# Fitting a minibinder to a helical face of an RTP1_C1 domain protein

Much of this site is hydrocarbon: leucine, isoleucine, alanine and phenylalanine side chains displayed on helices, with polar and charged residues among them. A binder must cover the oily surface closely without stranding polar groups away from water. The target is an RTP1_C1 domain-containing protein from Spirurina, possibly a single domain of it.

Target sequence: MSWLGELLEQNSSDPRERLELGQQLLSQLQISRLPSDSTLLNDFCDLVVQWLSGSNYKVALLAVEIIDVAIEVSGDVVSPYLMDRATALVERLGDSKQSVREAMVQLIAALANTPHCSPQVLYMSSDIAFQFISVKTGQLLAMNLLGK

Starting minibinder: MDIVEELLKFMSEDIGIITEEEAKEMLKEFEENGISPEEAIEILKKPIKEAIVKNPSLLKKLYEFMMSIMQ

In silico complex, binder last:
Amino acid sequence: MSWLGELLEQNSSDPRERLELGQQLLSQLQISRLPSDSTLLNDFCDLVVQWLSGSNYKVALLAVEIIDVAIEVSGDVVSPYLMDRATALVERLGDSKQSVREAMVQLIAALANTPHCSPQVLYMSSDIAFQFISVKTGQLLAMNLLGK
Amino acid sequence: MDIVEELLKFMSEDIGIITEEEAKEMLKEFEENGISPEEAIEILKKPIKEAIVKNPSLLKKLYEFMMSIMQ
């Protein structure tokens, strides 16, 4: 069994165990490329998206860091699998935690520049930004323009 | 119209899909025709989205604009 398969089997719902596992994943990514096995790559992407979508922002930020390193070290192998989950990734731009939103902006910008990014992903990502802009426009017009 | 003016400025200064003169004329036309800020945003988003498909690096600039107005 590969190093990735062994680590993925240790996935847990406990945030403390996720933080510990995530550090092990990061350590391995620094010294090993992701295997090209489609089952393992799908399981890897499912794990990091699961962590991103959870309520613990430290686990979510660690998932972003794992994805960042995975793109840096094995982007040619992993990027198509990340693109299969683009909707879930783009939805994290709406996270309640500002640090998660900022990290996701950088991650999606990096993915947008890969050859695997489709026009549909770019349209969807742009639409989410415009949803926020439209909501803010209504708020600013209503009462929150003090100081203008 | 403050956000609409900022969006037109973003279009001219940051992503360069219209000139500064075109941005001023579009703002004037929106005001003269009674176009609401929300409607103006719907009109302006189409050329921006098309530009991003042609140059994906512009997506980051759009998000930076979004975050600047969310503050």

All structures and effects on binding described here come from computational prediction, not measurement. Each candidate is built on and compared with the reference, the best design so far. Residues numbered up to 71 are the binder's, and all higher numbers are the target's. The binder initially meets the site through helices 3 and 4, with help from helix 1.

## Pro47Ile + Met66Val

Predicted binding is improved, and this candidate becomes the reference. On helix 4, Val66 touches Ala129, Phe132 and Ile133, just as methionine did. Position 47 makes no lasting target contact either way, but removing a proline may regularize helix 3. Nearby, Lys45 gains a salt bridge to Asp127. Neither substitution can be credited alone.

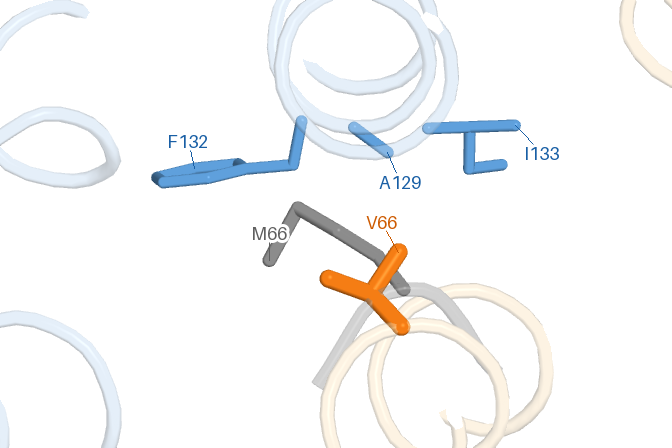
Met66Val beside the target's Ala129, Phe132 and Ile133, with the old side chain gray, the new one orange and target residues blue. Each close-up shows one of several predicted models, with close polar atoms joined by dashes; the text goes by what most predictions agree on, which may be fewer bonds.

## Ile52Val + Lys60Val

Predicted affinity rises, so both substitutions are carried forward. Val52 keeps isoleucine's contact with Leu122. Lys60 was hydrogen-bonded to Gln106, whereas Val60 rests against Val105 and Gln106. A compact nonpolar group may suit this spot better than a flexible charged one, though the pair is not separated.

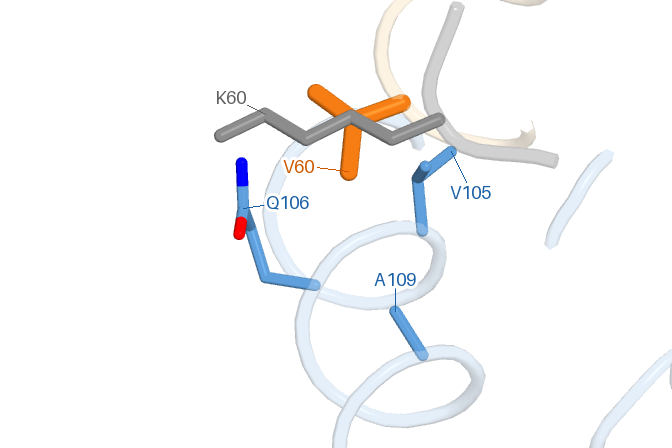
Lys60Val with the target's Val105, Gln106 and Ala109.

## Lys45Ile + Pro56Phe + Leu62Lys

The modelled interface deteriorates sharply, leaving no reliable placement for the binder. In the reference, Lys45 pairs with Asp127, Pro56 fits against Ala112 and Leu122, and Leu62 covers Ser126, Ala129 and Phe130. Losing the salt bridge, crowding the proline's site or burying a charge could each be responsible.

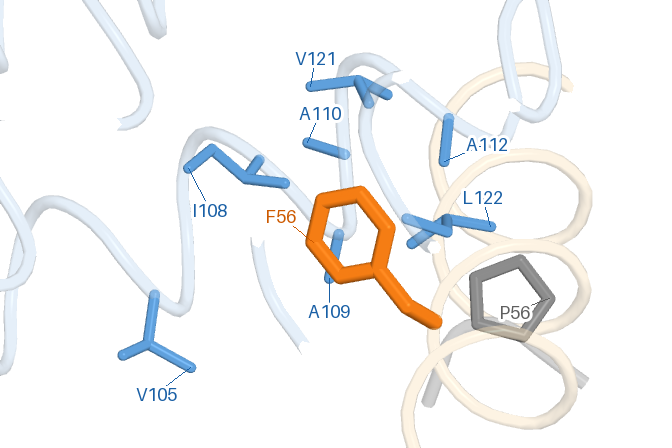
Pro56Phe laid onto the earlier design's pose, near the target's Ala109, Ala112 and Leu122.

## Ile48Val + Val66Phe

This candidate is much less likely to bind, by the model. Val48 still meets Phe130, and Phe66 adds Phe130 to valine's old partners. However, Phe65 loses Ile133 and Ile3 loses Leu140, which suggests that the bulky ring displaces its neighbours.

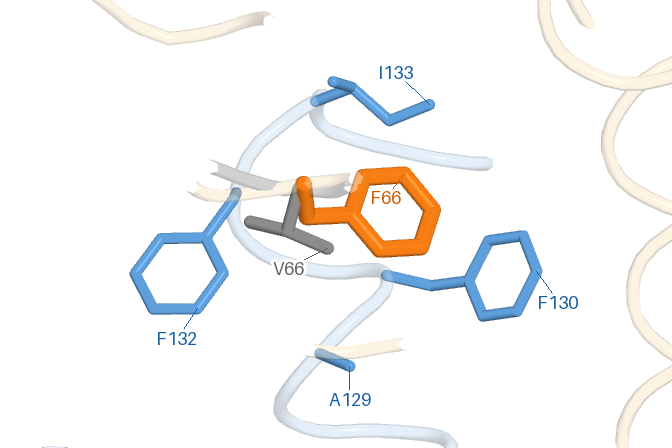
Val66Phe with the target's Ala129, Phe130, Phe132 and Ile133, the old binder laid onto the new pose.

## Glu38Ile + Ile69Glu

Predicted affinity falls steeply. Position 38 only grazes Leu141 with either side chain. Ile69 lay against Ile133 and Lys136, but Glu69 holds neither, despite the lysine's opposite charge. Ile41's contacts with Phe130 and Ile133 also go, as does the Lys45 salt bridge. A carboxylate is probably poor cover for this nonpolar patch.

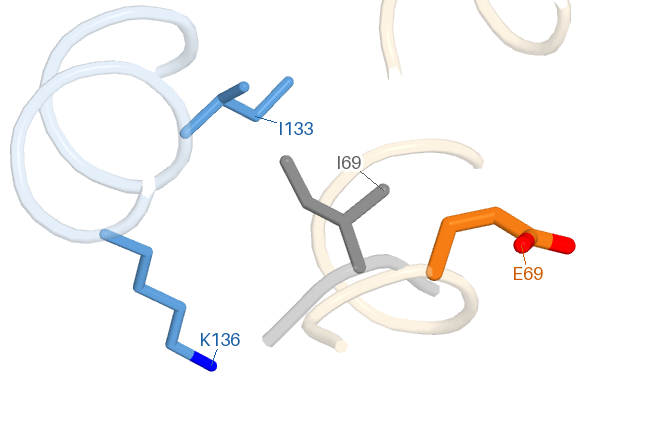
Ile69Glu with the target's Ile133 and Lys136.

## Pro56Ile + Leu59Ser

Predicted binding is greatly reduced, and no dependable docking emerges. Leu59 had reached Val105, Ile108 and Ser125, a span that small, polar serine is unlikely to fill. Isoleucine at 56 may also fit poorly against Ala112 and Leu122, or alter the start of helix 4.

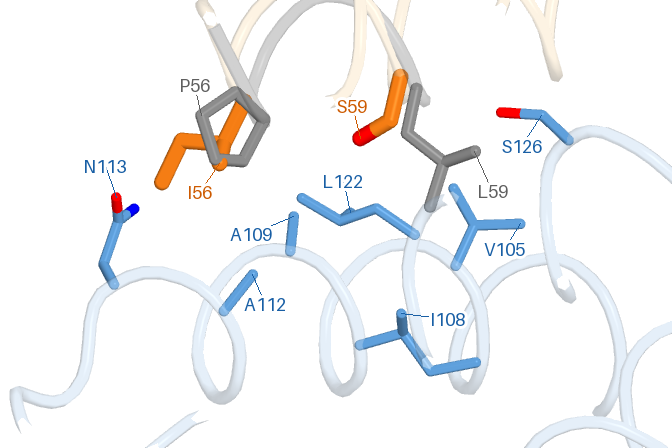
Pro56Ile + Leu59Ser laid onto the earlier design's pose, near the target's Val105, Ile108, Ala112 and Leu122.

## Leu7Val + Phe65Tyr + Ile69Ala

The model rates this candidate far less likely to bind. Val7 gives up leucine's faint contact with Phe130, Tyr65 stays on Ile133, and Ala69 keeps Lys136 but loses Ile133. Ile41 and the Lys45 salt bridge again disengage. Smaller side chains may leave this end underfilled, although the added hydroxyl could also matter.

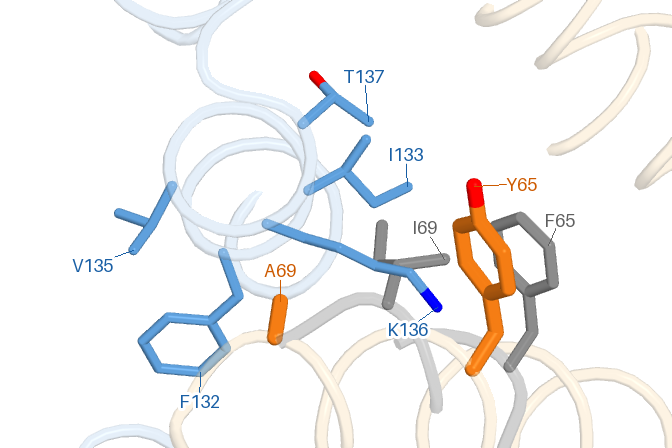
Ile69Ala + Phe65Tyr with the target's Phe132, Ile133 and Lys136.

## Ile3Phe + Phe65Ala

There is a large fall in predicted affinity. Ala65 no longer reaches Ile133. On helix 1, Ile3 touched Lys136 and Leu140, while Phe3 moves to Ile133, Ser134 and Thr137. Ile41 loses its hold too, so the new ring apparently cannot replace the one removed.

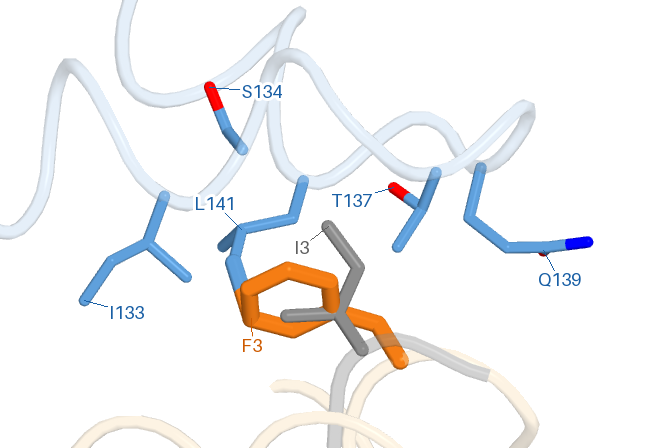
Ile3Phe near the target's Ile133, Ser134 and Thr137, the old binder laid onto the new pose.

## Ile48Val + Val66Lys + Met67Glu

The modelled interface improves, making this the new reference. Met67 touched Glu102, whereas Glu67 forms a salt bridge with Arg101, a plausible source of the gain. Lys66 keeps valine's contacts with Ala129, Phe132 and Ile133, presumably through its hydrocarbon stem, though its charge sits near Arg101. Val48 remains on Phe130. Its tolerance here points to Phe66 as the likelier cause of the earlier Ile48Val + Val66Phe loss.

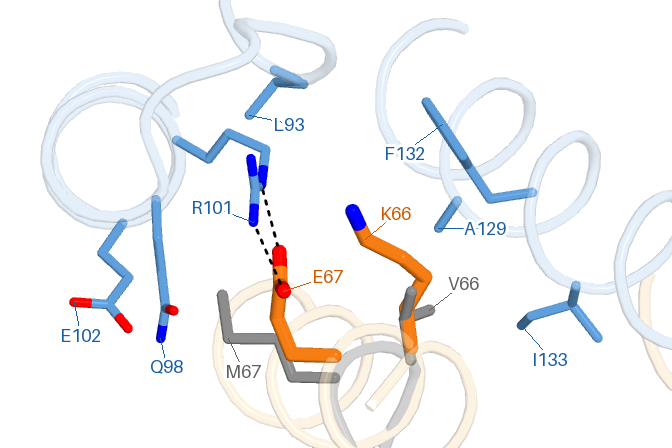
Val66Lys + Met67Glu with the target's Arg101, Glu102, Ala129, Phe132 and Ile133.

## Val60Ser + Leu62Phe

Predicted binding is reduced. Ser60 only brushes Val105 and Gln106, where valine sat against Val105. Phe62 keeps Ala129 and Phe130 but trades Ser126 for Ile133, and Leu7 loses Phe130. Thinner nonpolar cover at 60, extra bulk at 62, or both could explain the decline.

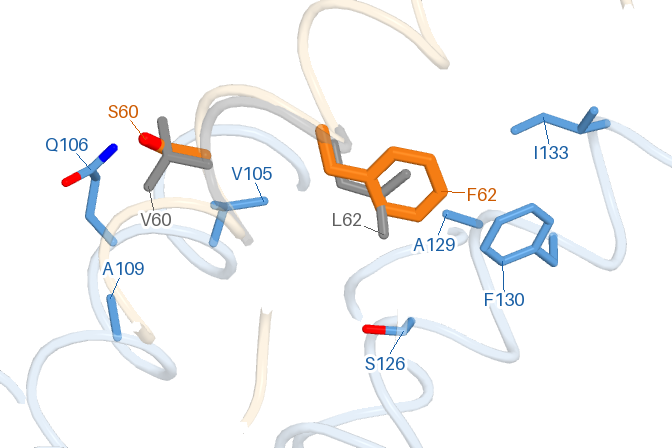
Leu62Phe + Val60Ser with the target's Val105, Gln106, Ser126, Ala129, Phe130 and Ile133.

## Leu59Ser + Val60Asp

Predicted affinity drops heavily, and the model cannot settle on a binding arrangement. Both original side chains covered Val105, with Leu59 also reaching Ile108 and Ser125. A hydroxyl and a carboxylate would shed water here for little return. Both candidates containing Ser59 have lost their placement, though neither isolates it.

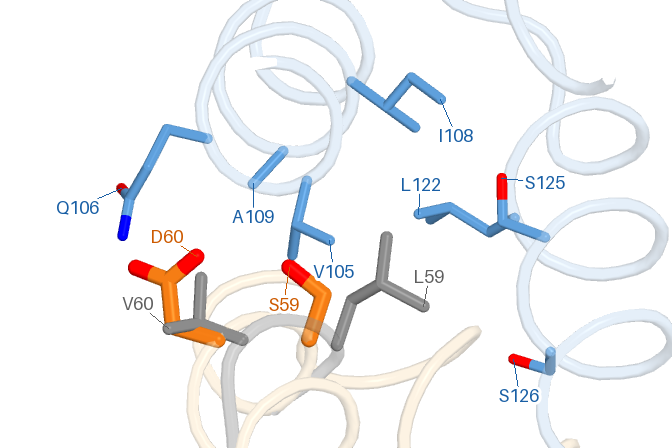
Leu59Ser + Val60Asp laid onto the earlier design's pose, near the target's Val105, Ile108 and Ser125.

## Tyr63Arg + Lys66Ala

Binding becomes much less likely, by the model. Tyr63 lay against Leu93, Val105, Ser125 and Ala129, hydrogen-bonding to the backbone of Ser125 and Ala129. Arg63 bonds to the Leu93 backbone instead and brings positive charge near Arg101. Ala66 removes a like charge from that area but loses Phe132. Tyrosine's combination of ring and hydroxyl seems hard to replace.

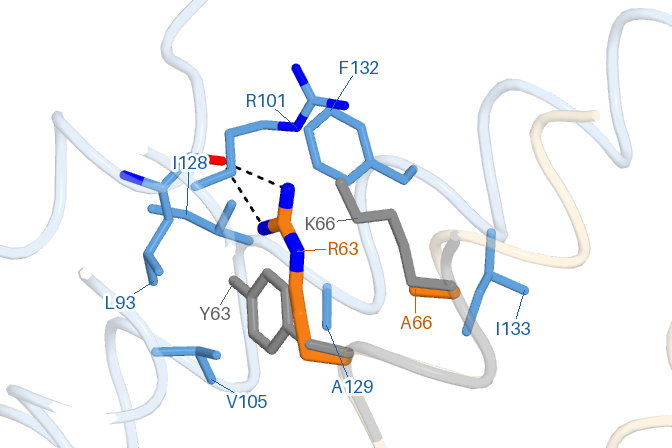
Tyr63Arg + Lys66Ala with the target's Leu93, Arg101, Val105, Ala129 and Phe132.

## Glu42Leu + Ile69Val

Predicted binding is essentially unchanged, and the reference stays. Glu42 only skimmed Ser134, and Leu42 makes no persistent contact. Val69 touches Lys136 in place of Ile133, so direct contact with Ile133 appears dispensable here. Given the Glu69 and Ala69 candidates, a branched nonpolar side chain may be what matters.

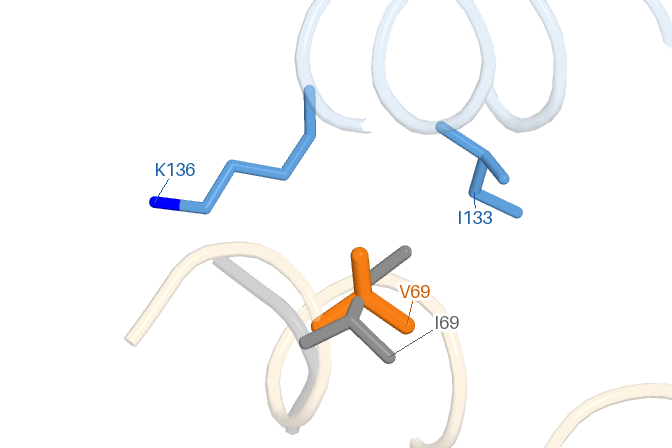
Ile69Val with the target's Ile133 and Lys136.

## Ile41Val + Pro56Ile

The modelled interface deteriorates severely, with no trustworthy bound arrangement. Shortening Ile41 could loosen its contact with Phe130 and Ile133. Pro56, beside Ala112 and Leu122, is the recurring suspect: every candidate replacing it has lost its placement, although always with other substitutions present.

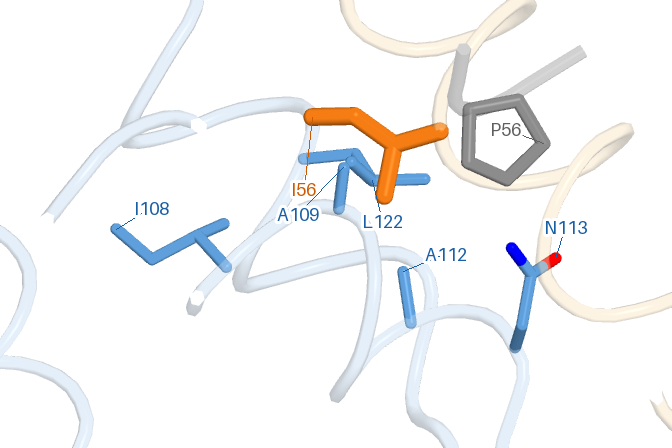
Pro56Ile laid onto the earlier design's pose, near the target's Ala109, Ala112 and Leu122.

## Ile3Met + Lys66Tyr

Predicted affinity falls a long way. Met3 retains Lys136, Thr137 and Leu140 and adds Ile133. Tyr66 keeps Ala129 and Phe132 but loses Ile133, while Ile41 leaves Phe130 and Tyr63 slips against Ser125. As with Phe66, a ring here may disturb the surrounding fit, though Met3 could contribute.

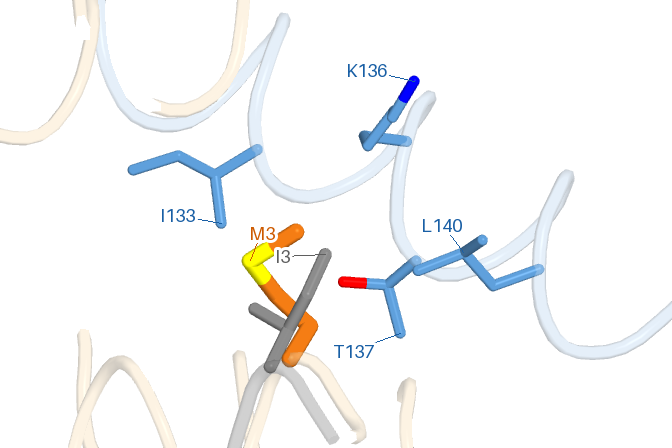
Ile3Met with the target's Ile133, Lys136, Thr137 and Leu140.

## Val53Thr + Leu62Gln + Met70Gln

Predicted binding is strongly reduced. Gln62 keeps leucine's neighbours and adds hydrogen bonds to Ser126. However, Thr53 shifts from Tyr123 to Pro119, Gln70 keeps Phe132 but loses Lys136, and the Lys45 salt bridge breaks. The new hydrogen bonds probably do not repay the cost of making nonpolar positions polar.

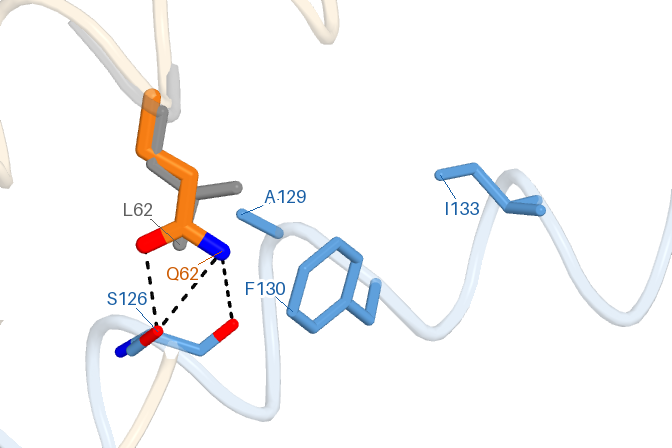
Leu62Gln with the target's Ser126, Ala129, Phe130 and Ile133.

## The final design

The best design is the Ile48Val + Val66Lys + Met67Glu candidate. Relative to the start it carries Pro47Ile + Ile48Val + Ile52Val + Lys60Val + Met66Lys + Met67Glu. It is far more likely to bind, by the model, and its interface is predicted with confidence.

Final sequence: MDIVEELLKFMSEDIGIITEEEAKEMLKEFEENGISPEEAIEILKKIVKEAVVKNPSLLVKLYEFKESIMQ

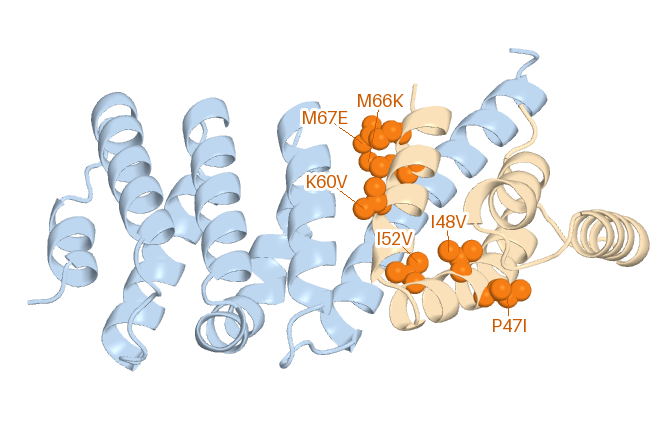
The whole final complex, with the target pale blue, the binder pale orange and side chains that differ from the start as orange spheres.

## What this target wants

Because substitutions came in groups, these preferences are inferences. The predictions favor a closely fitted nonpolar core along helix 4: proline at 56 against Ala112 and Leu122, leucine at 59 and valine at 60 over Val105, and leucine at 62 against Ala129 and Phe130. Tyrosine at 63 supplies both a ring and backbone hydrogen bonding.

Around Phe130, Phe132 and Ile133, they favor Ile41, Phe65, Met70, isoleucine or valine at 48 and 69, and a non-aromatic side chain larger than alanine at 66. Ile3 covers Thr137 and Leu140, while Val52 and Val53 cover Leu122 and Tyr123. Charges do best with a partner: Lys45 and Lys49 with Asp127, and Glu67 with Arg101.

The predictions argue against replacing Pro56, putting rings at 66, trimming 65 or 69 to alanine, and placing polar groups at 59, 62 or 69, even where a new hydrogen bond can form.